A glutamate flanked by methionine, valine and phenylalanine side chains marks one helix of the thioesterase from Ignisphaera aggregans, placing a charge amid otherwise hydrophobic neighbours. This enzyme is the target of a 63-residue, two-helix minibinder. All structures and binding effects described here are predicted by computation, and none is measured in the laboratory.

The target sequence is: MVREDIPVALPSGIVCEDVYEVREEHVAKGVGTGVVEVLATPCMIMFMEVTAFKCIERFLPEGFTAVGTGVNVRHRNPAPQGTRVRVRAELLEQRGRVLIFRVVALLGDIVIGDGTHDKYIIEKNRFEEKALKILENVKSY

The starting binder is: NESDAEELERELEPLLFIFFIYERIWIRLDEEGADSEAINKVADLLIEVKQRIQRVLERIAAQ

Predicted structure:
Amino acid sequence: MVREDIPVALPSGIVCEDVYEVREEHVAKGVGTGVVEVLATPCMIMFMEVTAFKCIERFLPEGFTAVGTGVNVRHRNPAPQGTRVRVRAELLEQRGRVLIFRVVALLGDIVIGDGTHDKYIIEKNRFEEKALKILENVKSY
Amino acid sequence: NESDAEELERELEPLLFIFFIYERIWIRLDEEGADSEAINKVADLLIEVKQRIQRVLERIAAQ
């Protein structure tokens, strides 16, 4: 648990929305199906995570960030390529460094997916020095 | 306690770094319109890394 105290308590009830176009790179490609390609679950989750981060980013003190640590979502309906998915993230609760969000992805009035997402607040500066080392090691594969 | 915090940081720290790097890679790939196989593979890897982070955090909370 590195530290239980952090320098900030985020406001309760923060809600943010963003819109994502489902592009060719976001779809799950079927093998020779000829059917309309639809948003892949991992990308739907990434849209939710990015939206949730943007929601709280400006409340974090300098030198801090947040990483995703929990995802409990259900992918309910397809979102075809070319559509625009609206993603809503609501900060439900902060338990020390743990942030708990409600997340929803919508196409019009159709729920594409929904659930909860957790984030953990970390000190960014320690990661920046080590991140360069990790990236160089990955490249030498 | 100092020794508990240090052990905790050692277990979490590499996972948090991996997540931080691959999340930034995913965001960049998305902005550049990269191939769907690459984007989805990175997103899948991030799901696995998040699960590992969550398991470490759960073990910590159980103490």

Each mutant is made from, and compared with, the best design so far, called the template. Mutations always refer to the binder. The first template is the starting design, which cannot be placed reliably on the target.

When E9K/L12F is introduced, the predicted complex with the target is weaker. These mutations reverse a charge and enlarge a hydrophobic side chain early in the first helix. Neither design has a dependable binding mode, so contacts cannot explain the decline.

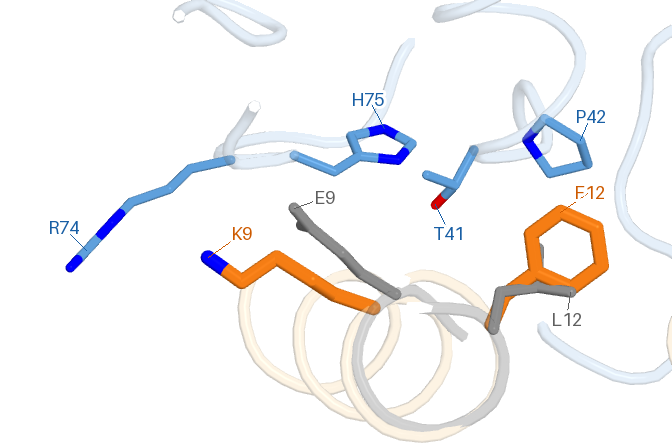
E9K/L12F near target Thr41, Pro42, Arg74 and His75, with the old binder laid onto the new pose, old side chains in gray, new ones in orange and target residues in blue. Dashes in these pictures mark polar contacts in a single prediction; the text counts only contacts that most of the models share.

Following A43T, the modelled complex shows essentially unchanged binding. Threonine adds a hydroxyl and a branch to a small residue of the second helix, but the binder's placement stays uncertain and alanine is retained.

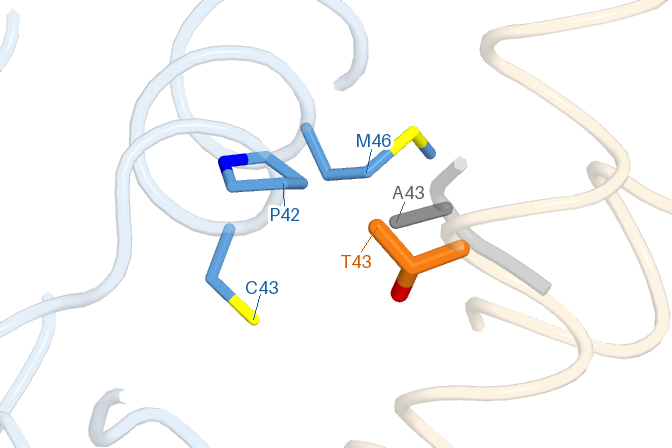
A43T beside target Pro42, Cys43 and Met46.

Per the model, F20M/D35K probably impairs recognition of the target. A ring in the first helix becomes a flexible chain, and a charge in the connecting loop is reversed. Without a settled orientation, the loss cannot be assigned to either mutation.

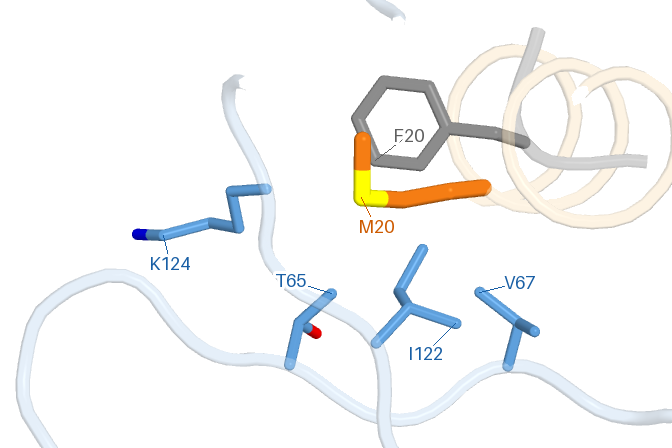
F20M with target Thr65, Val67, Ile122 and Lys124.

Predicted affinity following Y22F/W26L, with the template as reference, decreases. The first helix gives up a tyrosine hydroxyl and a broad indole ring. Either could matter, but the geometry is too doubtful to identify a lost contact.

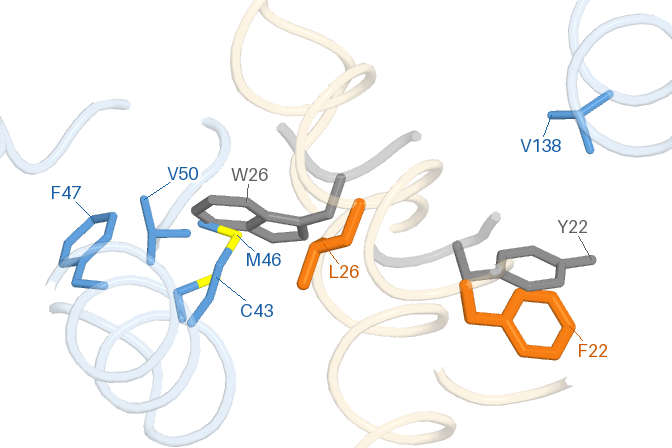
Y22F/W26L near target Cys43, Met46, Phe47, Val50 and Val138.

When I21V/I47W is introduced, the computed complex is weaker. One isoleucine is shortened in the first helix, and another gives way to a much bulkier residue in the second. No trustworthy arrangement emerges to separate their effects.

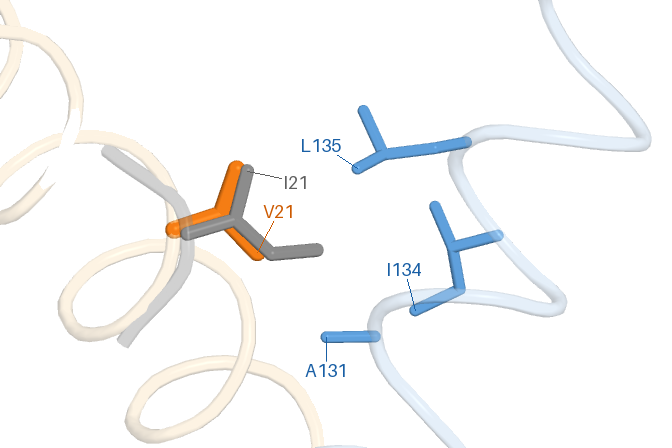
I21V beside target Ala131, Ile134 and Leu135.

Following E13D, predicted binding is about the same. The mutation keeps a negative charge on the first helix while shortening its reach by one methylene. The binding mode remains unresolved, and the template keeps glutamate.

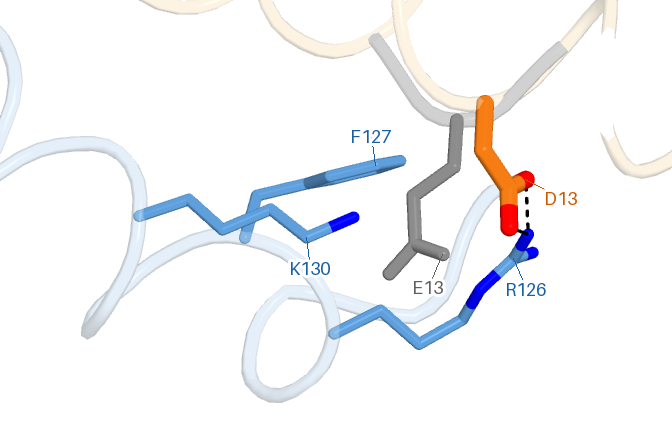
E13D with target Arg126, Phe127 and Lys130.

According to the model, L46Y probably impairs recognition. Tyrosine is larger and more polar than the leucine it replaces in the second helix. It may fit less well, although no reliable contacts are available to support that inference.

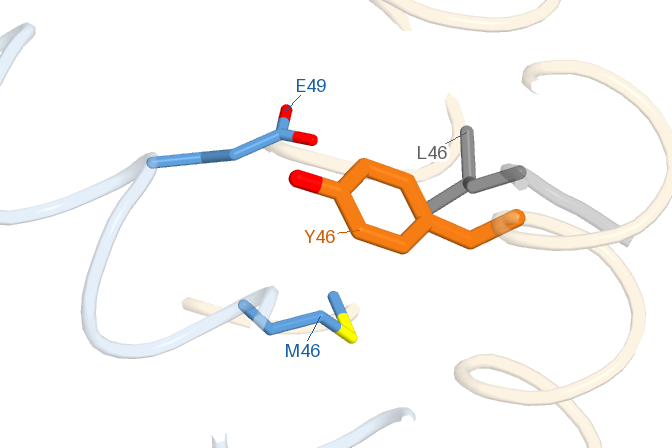
L46Y near target Met46 and Glu49.

Computed affinity following A5L/L16Q is roughly maintained. The first helix gains hydrophobic bulk near its start and becomes more polar near its middle. The binder still finds no definite position, and the starting design remains the template.

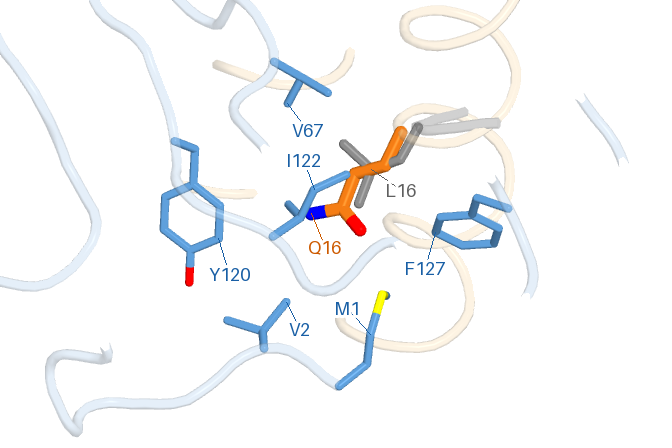
L16Q with target Val2, Val67, Tyr120, Ile122 and Phe127.

When F19H is introduced, the predicted complex is far tighter. Whereas the phenylalanine design cannot be placed with confidence, His19 in the first helix rests against target Gly68 and hydrogen-bonds to its backbone. Glycine leaves the main chain of this strand accessible, and imidazole offers polar atoms that a phenyl ring lacks. This directional bond plausibly helps fix the binder's orientation. The mutant becomes the template.

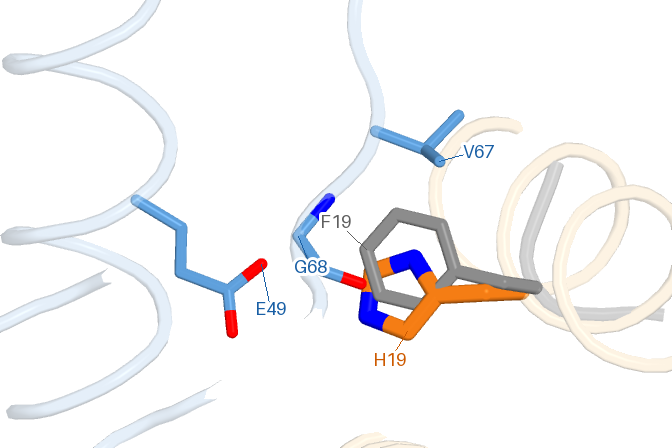
F19H beside target Glu49, Val67 and Gly68.

Following F17L/A34G, the modelled complex shows little change in binding. Binder Phe17 lies against target Phe127, Lys130, Ala131 and Ile134, whereas leucine reaches only Phe127 and Lys130. Loop residue 34 grazes target Glu25 in either form. Elsewhere, binder Phe20 gains contact with target Ile122, and binder Asp30 gains a salt bridge and a backbone hydrogen bond with target Arg23. These gains may offset the lost packing, and the mutations are not carried forward.

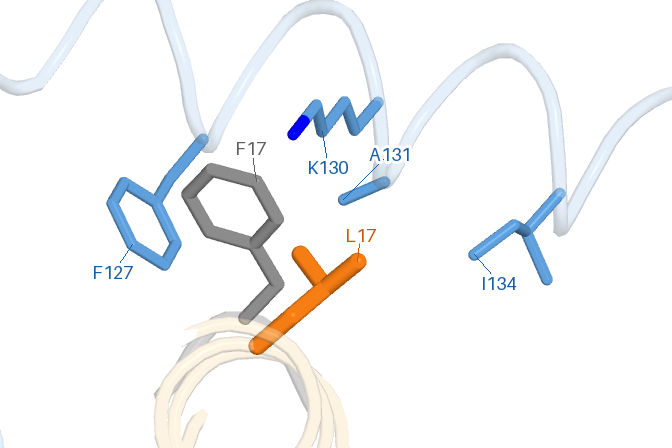
F17L with target Phe127, Lys130, Ala131 and Ile134.

Per the model, E23F probably enhances recognition of the target. Glu23, in the binder's first helix, holds a negative charge close to target Glu49, the glutamate with hydrophobic neighbours. Phenylalanine instead nestles against target Met46, Glu49, Val50 and Phe53, so the benefit likely combines relief of repulsion with burial of nonpolar surface. Binder His19 also switches its hydrogen bond from the target's Gly68 backbone to Glu49. E23F joins F19H in the template.

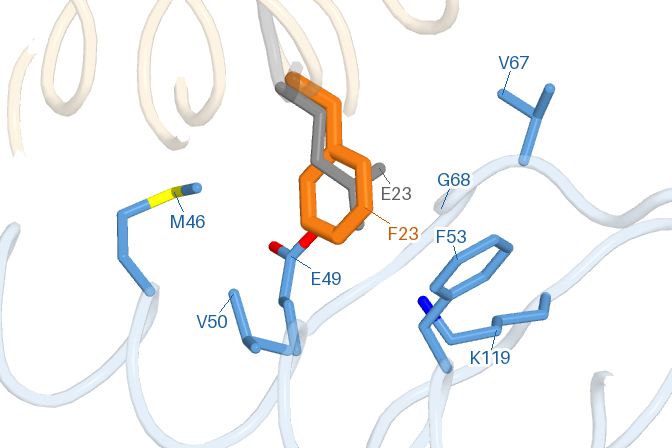
E23F among target Met46, Glu49, Val50, Phe53, Val67 and Gly68.

Predicted affinity following D30L, relative to the template, decreases sharply. Asp30, late in the first helix, forms a salt bridge and a backbone hydrogen bond with target Arg23 and a hydrogen bond with target His26, despite lying near target Glu25. With leucine, the binder no longer has a dependable placement. A hydrocarbon side chain presumably cannot satisfy this polar patch.

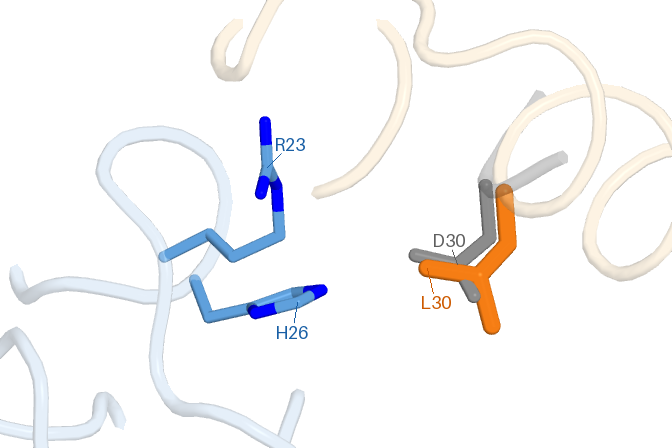
D30L beside target Arg23 and His26.

When I39N/Q54T is introduced, the computed complex is much weaker. In the second helix, Ile39 leans on target Glu25, while Gln54 lies along target Thr69 and Gly70 and hydrogen-bonds to the Thr69 backbone. Asn39 makes no lasting contact, Thr54 only brushes Thr69, and binder Asp44 loses its contact with target Pro42. The helix appears to loosen at both ends, though each mutation's share is unknown.

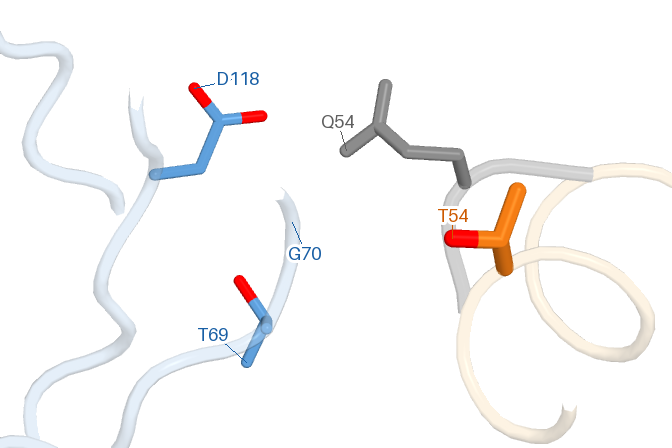
Q54T near target Thr69, Gly70 and Asp118.

Following D30N, predicted binding is essentially unchanged. Asparagine keeps the hydrogen bond to target His26, but sheds both the interactions with target Arg23 and the repulsion from target Glu25. Set against the leucine result, this suggests that hydrogen bonding matters more here than charge, whose benefit and cost may nearly cancel. The template retains Asp30.

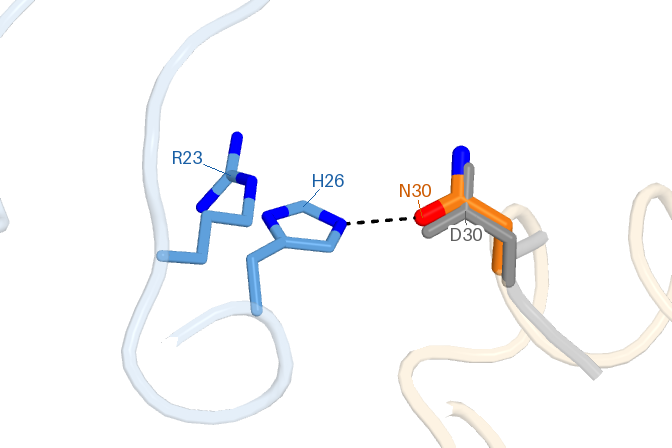
D30N beside target Arg23 and His26.

In the model, D30E/Q54E probably impairs recognition. Binder Glu30 preserves the interactions of aspartate and adds packing against target His26. Binder Glu54, however, loses the hydrogen bond to the target's Thr69 backbone and scarcely meets that residue. A carboxylate cannot donate a hydrogen bond as an amide can, which makes position 54 the likelier cause, although no mutant isolates it.

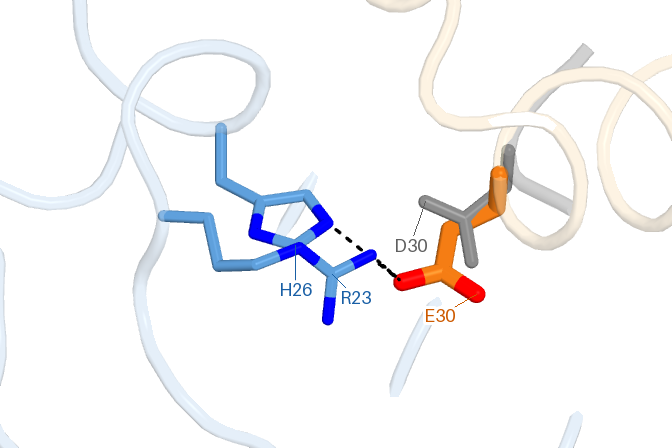
D30E beside target Arg23 and His26.

Computed affinity following P14D/I53S, with the template as reference, increases. Binder Pro14 has no persistent partner, whereas Asp14 forms a salt bridge with target Lys130, and removing proline may also steady the first helix. Ser53 touches target Thr69, as isoleucine does. Nearby, binder Leu57 gains contact with Thr69, and binder Gln54 now bonds to it backbone to backbone, replacing the earlier hydrogen bond. Binder His19 also regains its bond to target Gly68. The smaller serine may let the second helix settle against the strand, but neither mutation can be credited alone. Both are kept.

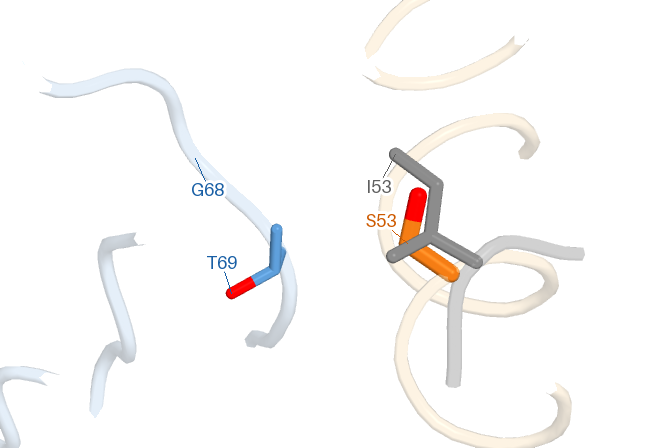
I53S with target Gly68 and Thr69.

The best design overall carries P14D/F19H/E23F/I53S. It has a confidently modelled interface and is predicted to bind far better than the starting design.

Its sequence is: NESDAEELERELEDLLFIHFIYFRIWIRLDEEGADSEAINKVADLLIEVKQRSQRVLERIAAQ

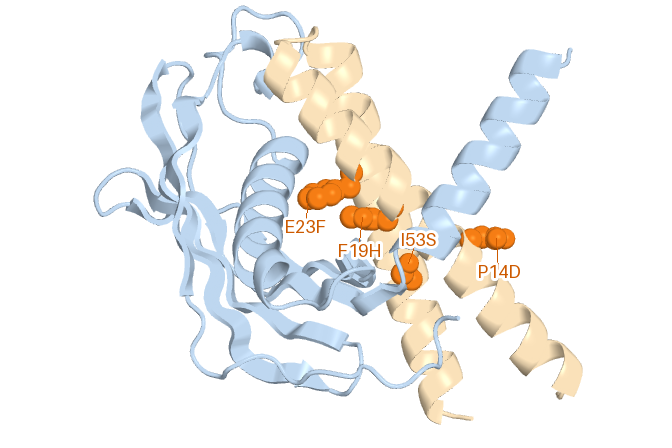
The final complex, with the target in pale blue, the binder in pale orange and side chains that differ from the start as orange spheres.

For this target, the predictions favor a hydrophobic binding face with precisely placed polar groups. The clearest evidence concerns binder positions 19 and 23: a histidine that can bond to target Glu49 and the Gly68 backbone, and an uncharged aromatic ring that covers target Met46, Val50 and Phe53. In the final model, binder Leu16, Phe17 and Phe20 gather around target Phe127, while binder Trp26, Ala43, Leu46 and Ile47 cover the helix bearing target Pro42 and Met46. Support for these residues is less direct, since most are mutated only in pairs, and changes at 16, 17 and 43 are tolerated.

Around this core, the predictions favor a hydrogen-bonding aspartate or asparagine at binder position 30, facing target His26, and retention of Ile39 and Gln54 in the second helix. They also favor, as a pair, an acid at 14 facing target Lys130 and a serine at 53 beside target Thr69. The choices to avoid are phenylalanine at 19, an acid at 23, leucine at 30, tyrosine at 46, and combinations that cost the second helix its hydrogen bond to the target's Thr69 backbone.